Side-chain edits in a minibinder against a CsoR family regulator

The target was a CsoR family transcriptional regulator from Eubacteriales.

Target sequence: MNQEEGCTCRHKHREVTEERGLMNRLNRIEGQIRGIKSMVEDERYCVDIITQVAAVQAALNSFNKVLLERHIKSCVVDDIRRGDSDATVEELCRTLQKMMK

Starting minibinder sequence: SVEDVANIIKSFQKAFEKDDNMSELELQKLEDVAEIGLQLITRLLEKAGGKDKEAIKVKKQFEELIKKIEKEKKEKKKKASQ

Structure prediction before any mutation:
């Protein structure tokens, strides 16, 4: 797999490592949600629960940022210079608008 | 296109100005999308050889917005201890 120096297979492998980082973020979020479920079962004070929900929202926003930065960092932007790029840039702009809301 | 990105910076500026009392979460989200928009306009400016006057203006607008957001976040953290 690494006999093609600078080959995309090597770069894809490093992207898989970044994907493990994304999965680690999701695993942490999953644990936070399980924690919130326990707080609800224990009838914890609602403000404490809502504070933990806000922490999950922040974690999901951070995940979205990393996911989009990865998308931009990939070869997609360089490839889109060639004629399909205007539609891809427009889609990214629409996605940013949705995230802001 | 640069025009598409120019439209989103206007929308982000409006969101920031519309609500003088944005939460820390809302400010962080706006900063995150603005930083992504800055990366996008920077790529478009590089594609244009660094000389697209409209792209230069849009890039500066993102940079200014991000600075304003960071200042507001710092102010809110300072007040949260009171």
């Amino acid at each position: 797999m690494n006999q093609e120096e600078g080959c995309t297979c090597r770069h894809k492998h490093r992207e898989v490592t970044e994907e493990r980082g994304l999965m680690n973020r999701l695993n942490r979020i999953e644990g936070q949600i399980r924690g919130i479920k326990s707080m609800v079962e224990d009838e914890r004070y609602c403000v404490d629960i809502i504070t933990q929900v806000a922490a999950v929202q922040a974690a999901l926003n951070s995940f979205n940022k990393v996911l989009l930065e990865r998308h931009i960092k990939s070869c997609v932007v360089d490839d889109i210079r060639r004629g399909d790029s205007d539609a891809t840039v427009e889609e990214l702009c629409r996605t940013l608008q949705k995230m802001m809301k | 296109s640069v025009e598409d990105v120019a439209n989103i910076i206007k929308s982000f500026q409006k969101a920031f100005e519309k609500d003088d009392n944005m939460s820390e979460l809302e400010l962080q989200k706006l900063e995150d999308v603005a930083e992504i928009g800055l990366q996008l306009i920077t790529r478009l400016l590089e594609k244009a050889g660094g000389k697209d006057k409209e792209a230069i203006k849009v890039k500066k607008q993102f940079e200014e917005l991000i600075k304003k957001i960071e200042k507001e976040k710092k102010e809110k953290k300072k007040k949260a201890s009171q």

All structures and binding effects here are computed predictions, and experiments might show something different.

The first mutant carried D32Y, and its predicted affinity trailed that of the starting design, which remained the baseline. Asp32, on the binder's second helix, had formed a salt bridge with the target's Lys65. Tyrosine is bulky and uncharged, so losing that pairing was a plausible cause, although the mutant could not be placed reliably on the target.

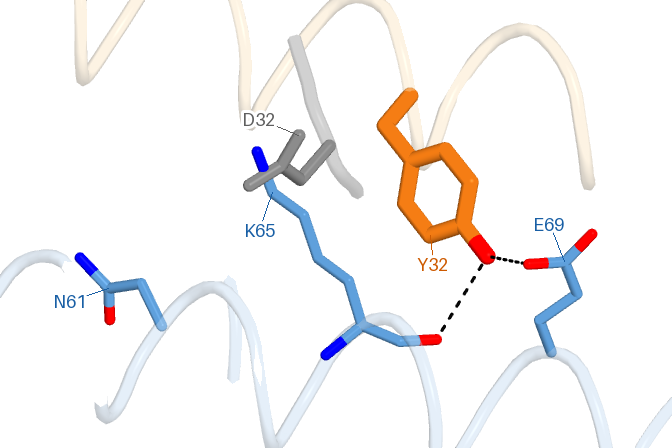
D32Y near the target's Asn61, Lys65 and Glu69, with the old side chain in gray, the new one in orange and target residues in blue. Only one of the repeated predictions is pictured each time, with dashes for its possible hydrogen bonds; only those that persist from model to model count as bonds in the text.

With I8V+L30S+E35D, the predicted interface was far better, and this mutant became the baseline. On the binder's first helix, Val8 kept the contact with the target's Cys93 and traded Gln97 for Leu96. On the second, Ser30 still met the target's Met100, while the shorter Asp35 kept the salt bridge to the target's Lys65 and also rested against it, despite the like charge of nearby Glu69. Elsewhere, the binder's Lys29 gained a hydrogen bond to the target's Met99 backbone, and its Ile36 reached the target's Glu69 and Ile72. The smaller side chains may have let the helices settle differently, but no single edit could be credited.

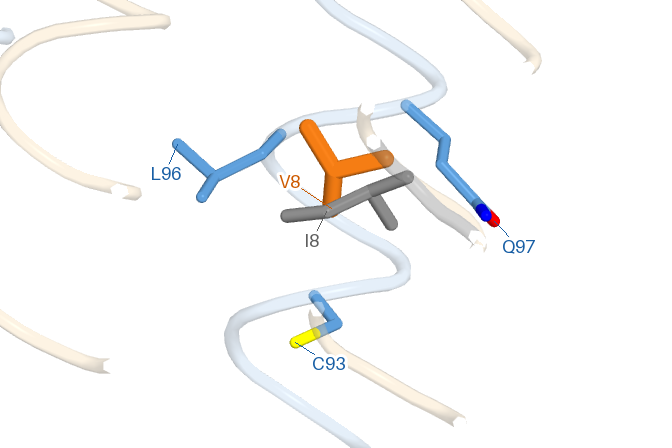
I8V beside the target's Cys93, Leu96 and Gln97.

For L44A, the computed change in binding was a large decrease. Leu44, on the binder's second helix, had lain against the target's Ile80. No dependable structure emerged for the mutant, but alanine was probably too short to maintain that hydrophobic contact.

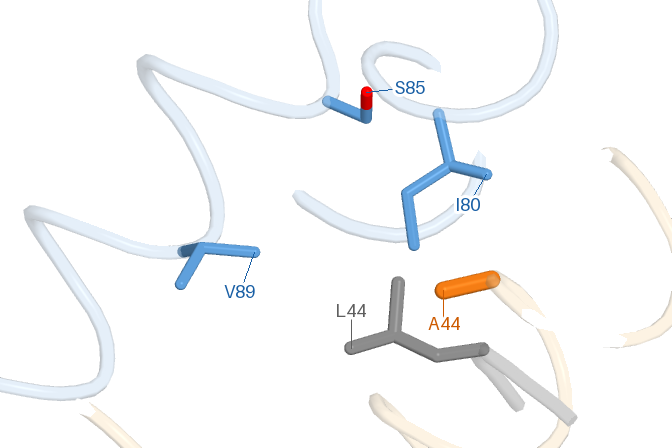
L44A with the target's Ile80, Ser85 and Val89.

Once D4I+S11I+D32R was made, the binder was predicted to grip far more loosely than the baseline. Its Asp4 had touched the target's Glu90 and Cys93, and its Ser11 had only grazed Gln97. The mutant's position on the target was uncertain. Arginine in place of Asp32 would face the target's Lys65 with a like charge, a reasonable suspect, though either isoleucine could have contributed.

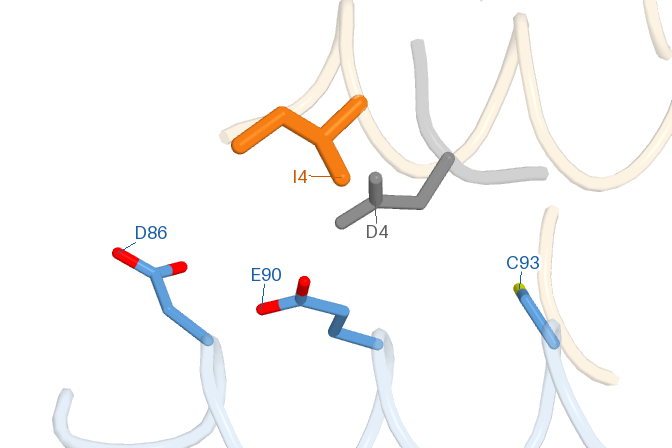
D4I laid onto the baseline's pose, near the target's Asp86, Glu90 and Cys93.

With D4I+S30L+L40A included, the binder was expected to underperform the baseline by a wide margin, and its binding mode was unresolved. The binder's Leu40 had nestled against the target's Val89 and Leu92, so alanine may have left a gap in that hydrophobic patch. Its effect could not be separated from those of the edits facing the target's Glu90 and Met100.

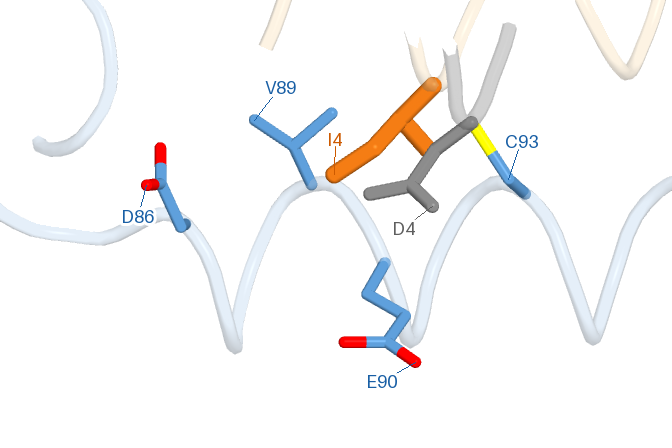
D4I with the target's Asp86, Val89, Glu90 and Cys93.

The predicted affinity conferred by R43L exceeded that of the baseline, and the edit was carried forward. Arg43, on the binder's second helix, had contacted the target's Val77, whereas leucine reached both Val77 and Ile80. These nonpolar side chains offer a charge nothing to pair with, which probably explains why leucine suited them better.

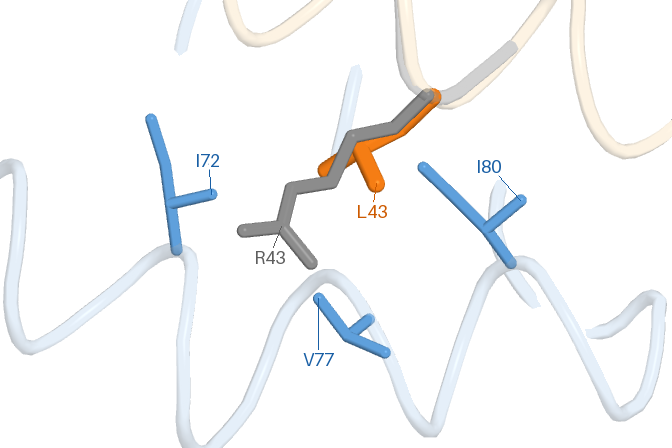
R43L beside the target's Ile72, Val77 and Ile80.

The modelled interface of V8I+S11D was worse than that of the new baseline. The binder's Ile8 touched the target's Cys93 and Gln97 just as valine had, and Asp11 made a hydrogen bond to that glutamine. However, the binder's Phe12 and Ser30 lost their respective contacts with the target's Leu96 and Met100. An added hydrogen bond apparently did not repay the lost packing.

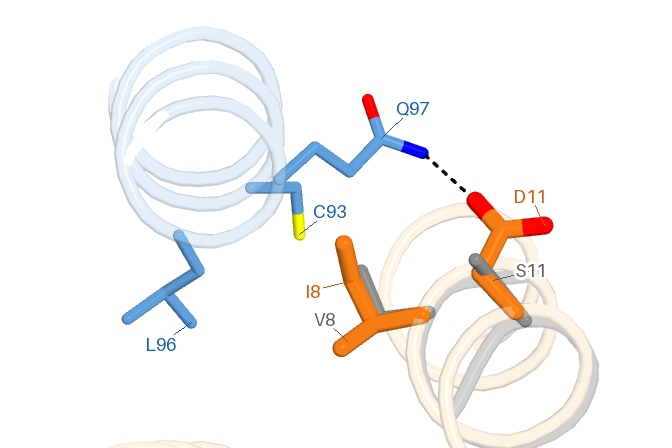
V8I+S11D with the target's Cys93, Leu96 and Gln97.

K29E+D32A brought a large decrease in predicted binding. The binder's Lys29 had leaned on the target's Asn61 and donated a hydrogen bond to the backbone of Met99. Glutamate cannot donate that bond, and alanine at position 32 cannot form the salt bridge to the target's Lys65. Either loss could have mattered, and there was no trustworthy structure to inspect.

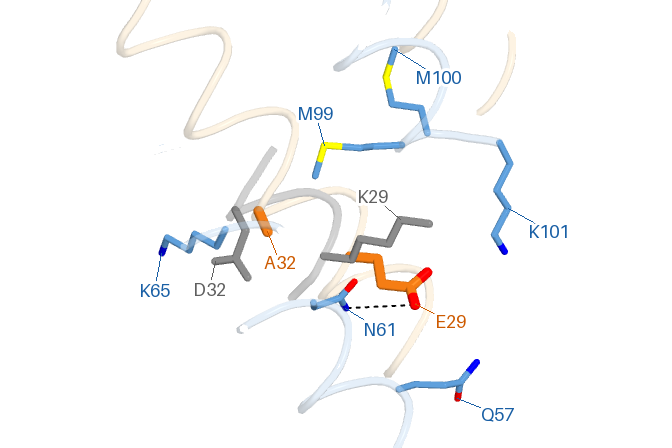
K29E+D32A amid the target's Asn61, Lys65, Met99, Met100 and Lys101.

After K29I+Q39E, the binder was expected to hold the target far more loosely than the baseline did, and its placement was again unclear. Isoleucine removed the hydrogen-bonding amine of the binder's Lys29. Further along that helix, Gln39 had hydrogen-bonded to the target's Glu69, so glutamate would set two negative charges side by side. Both edits plausibly hurt.

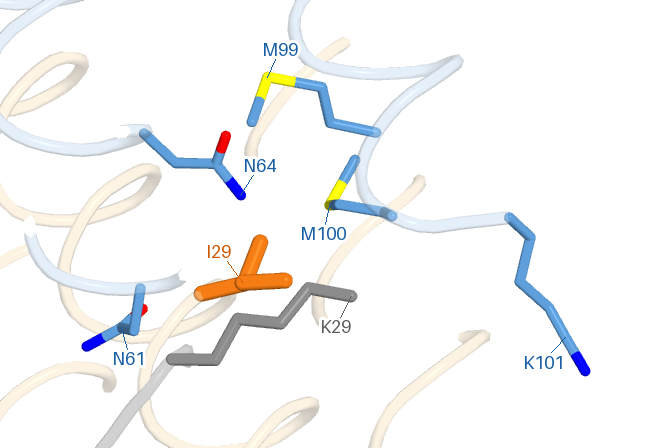
K29I near the target's Asn61, Asn64, Met99, Met100 and Lys101.

Carrying S30L+K47A, the binder was predicted to outbind the baseline, and both edits were kept. Leu30, the binder's original residue, offered the target's Met100 a more hydrophobic partner than serine. The binder's Lys47 had touched the target's Ile80 and hydrogen-bonded to its backbone, while alanine scarcely reached it. Meanwhile, the binder's Lys29 came to rest on the target's Met100, bonding to the backbone of Met100 and Lys101 instead of Met99. A better fit around that methionine may have helped, but neither edit was tested alone.

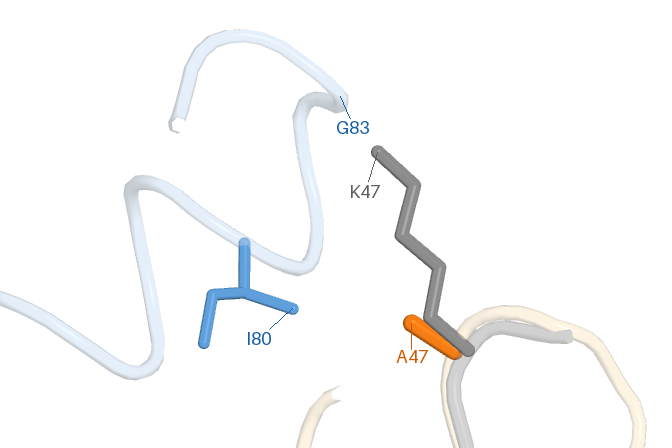
K47A with the target's Ile80 and Gly83.

The computed affinity of K29V+V33F fell far behind that of this baseline. The binder's Val29 still touched the target's Asn61 but gave up the packing on Met100 and the backbone hydrogen bonds. One turn along the binder's helix, Phe33 kept valine's contacts with the target's Leu96 and Met99 and added Leu68. The lost bonds, an oversized ring or both may have outweighed that addition.

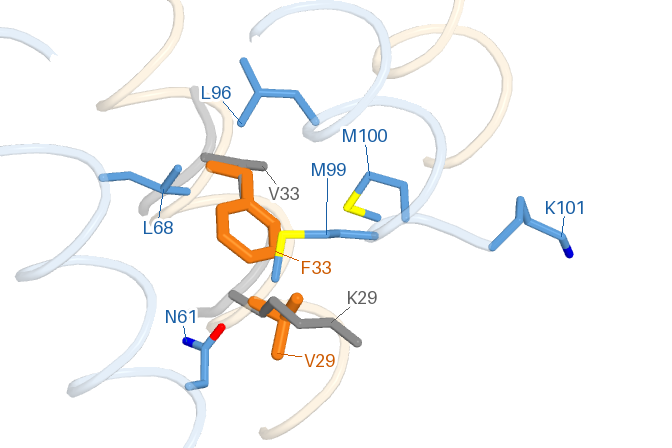
K29V+V33F among the target's Asn61, Leu68, Leu96, Met99 and Met100.

For D32N+L40D, the predicted interface was far worse than the baseline's, with no reliable bound arrangement. Asparagine resembles the binder's Asp32 in shape but lacks the charge that paired with the target's Lys65. Aspartate at position 40 would push a charge against the target's Val89 and Leu92, where shedding its water would probably be costly.

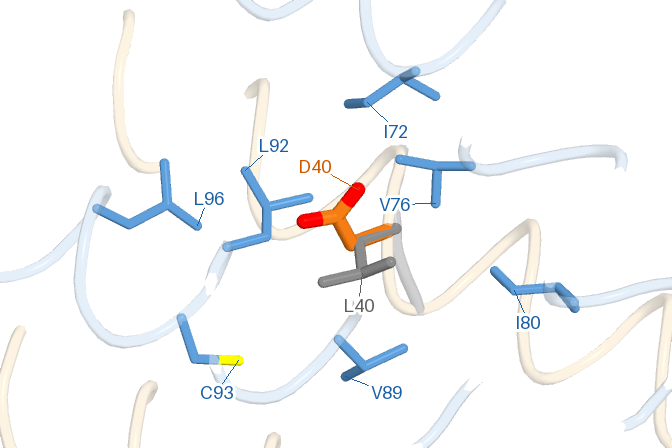
L40D laid onto the baseline's pose, with target residues including Ile72, Val76, Val89 and Leu92.

The modelled effect of V33W was a decrease in binding. Where the binder's Val33 had met the target's Leu96 and Met99, tryptophan also spread across Asn64, Lys65, Leu68 and Met100. Yet the binder's Lys29 lost its hydrogen bond to the target's Lys101 backbone. Together with the phenylalanine mutant, this suggested that a large ring here can touch more of the target while fitting it less well.

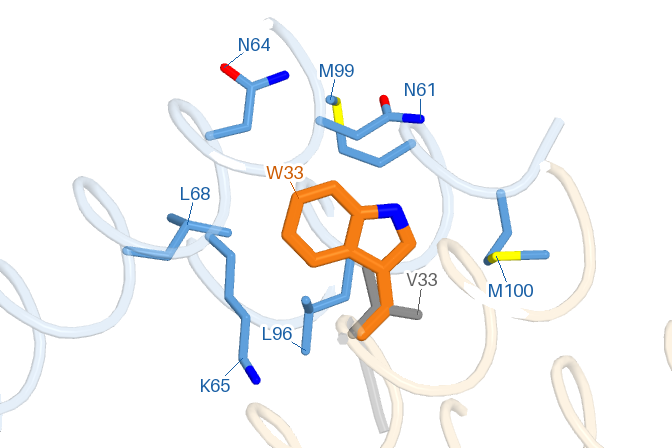
V33W among the target's Asn64, Lys65, Leu68, Leu96, Met99 and Met100.

Once L25F+Q39T+L43R was made, the predicted grip was looser than the baseline's. The binder's Phe25, on the second helix, met the same target residues as leucine had, Gln57 and Ala58. Its Thr39 touched the target's Lys73 but lacked glutamine's hydrogen bond to Glu69, and its Arg43 kept the target's Val77 while exchanging Ile80 for Lys73. The result agreed with the earlier preference for leucine at position 43, though the missing hydrogen bond may also have counted.

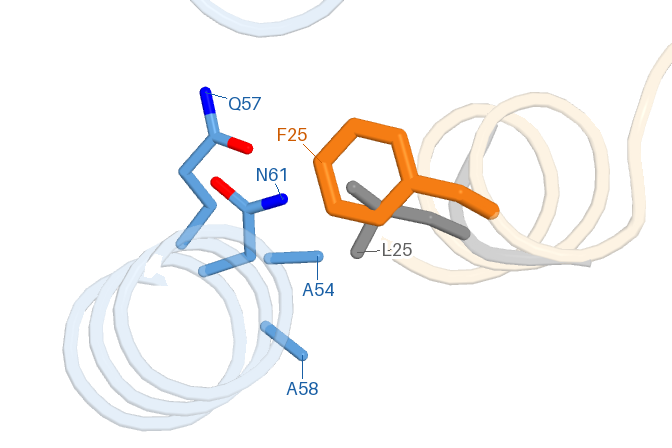
L25F beside the target's Ala54, Gln57, Ala58 and Asn61.

With V8L in place, the binder was expected to track the baseline closely, and the edit was not kept. Its Val8 had contacted only the target's Cys93 in this baseline, while leucine extended to Leu96 and Gln97. The extra reach brought no clear benefit, suggesting that the site tolerated aliphatic side chains of either size.

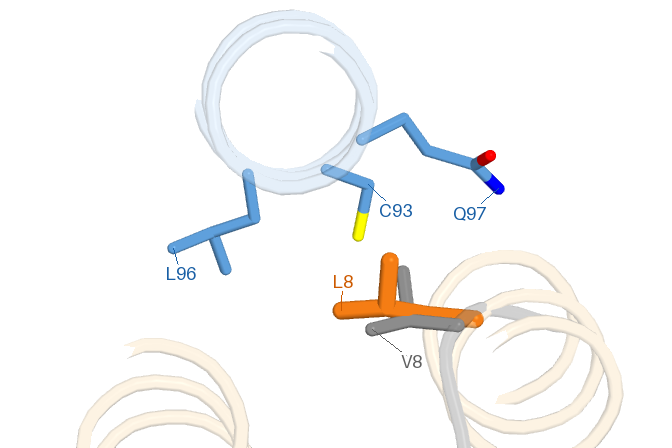
V8L with the target's Cys93, Leu96 and Gln97.

The predicted affinity of L25K+D32L+I36L trailed the baseline's by a long way. The binder's Lys25 lost the target's Ala58 and only brushed Gln57. Its Leu32 still lay against the target's Lys65 but could form no salt bridge, and its Leu36 kept the target's Leu68 and Leu96 while swapping Lys65 for Glu69. Neighbouring contacts slipped too, so the damage may have been spread along the second helix.

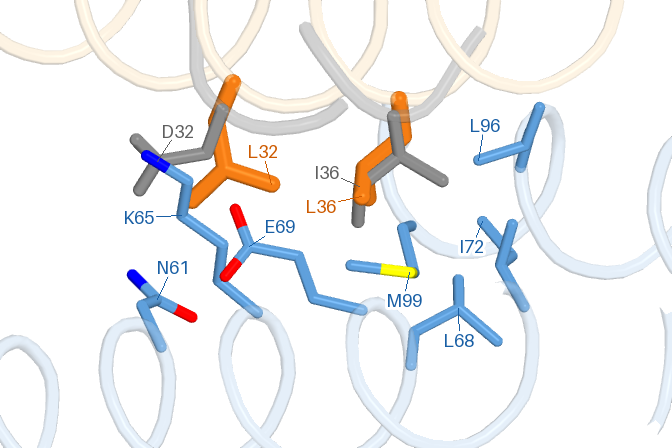
D32L+I36L near the target's Lys65, Leu68, Glu69 and Leu96.

The computed interface of D35A was about as good as that of the baseline, which stayed unchanged. The binder's Asp35 had formed a salt bridge with the target's Lys65 while sitting close to Glu69, and alanine made no lasting contact. Attraction and repulsion may have roughly cancelled, or the binder's Asp32 may have been partner enough for that lysine.

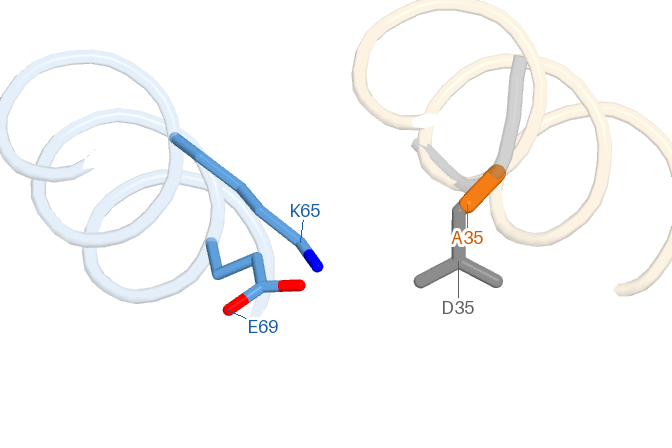
D35A with the target's Lys65 and Glu69.

The best design overall was the baseline established by S30L+K47A. With position 30 back at leucine, it differed from the start by I8V+E35D+R43L+K47A. It was predicted to bind far better than the start, through a confidently modelled interface.

Final minibinder sequence: SVEDVANVIKSFQKAFEKDDNMSELELQKLEDVADIGLQLITLLLEAAGGKDKEAIKVKKQFEELIKKIEKEKKEKKKKASQ

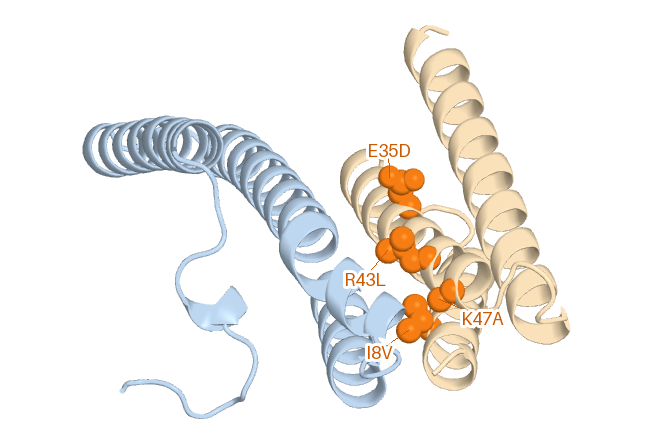
The whole final complex, with the target in pale blue, the binder in pale orange and the side chains that differ from the start as orange spheres.

Against this target, the predictions favored a binder whose second helix laid down a strip of aliphatic side chains. Leu40, Leu43 and Leu44 covered the target's Val77, Ile80, Val89 and Leu92, with single edits supporting leucine at positions 43 and 44. The binder's Leu30, Val33 and Ile36 continued the strip over the target's Leu68, Leu96, Met99 and Met100, and its Leu25 met the target's Gln57 and Ala58. From the first helix, Phe12 joined that packing, and either valine or leucine served at position 8.

Beside the strip, the favored polar residues were Asp32 for the target's Lys65, Lys29 for the backbone at the target's C-terminal end, and Gln39 for the target's Glu69, though the latter two were only changed alongside other edits. Binder positions 35 and 47 appeared not to need a charge. The predictions argued against shrinking the leucines at 40 and 44, putting charges against the hydrophobic patch, placing an aromatic ring at 33, or giving up the aspartate at 32.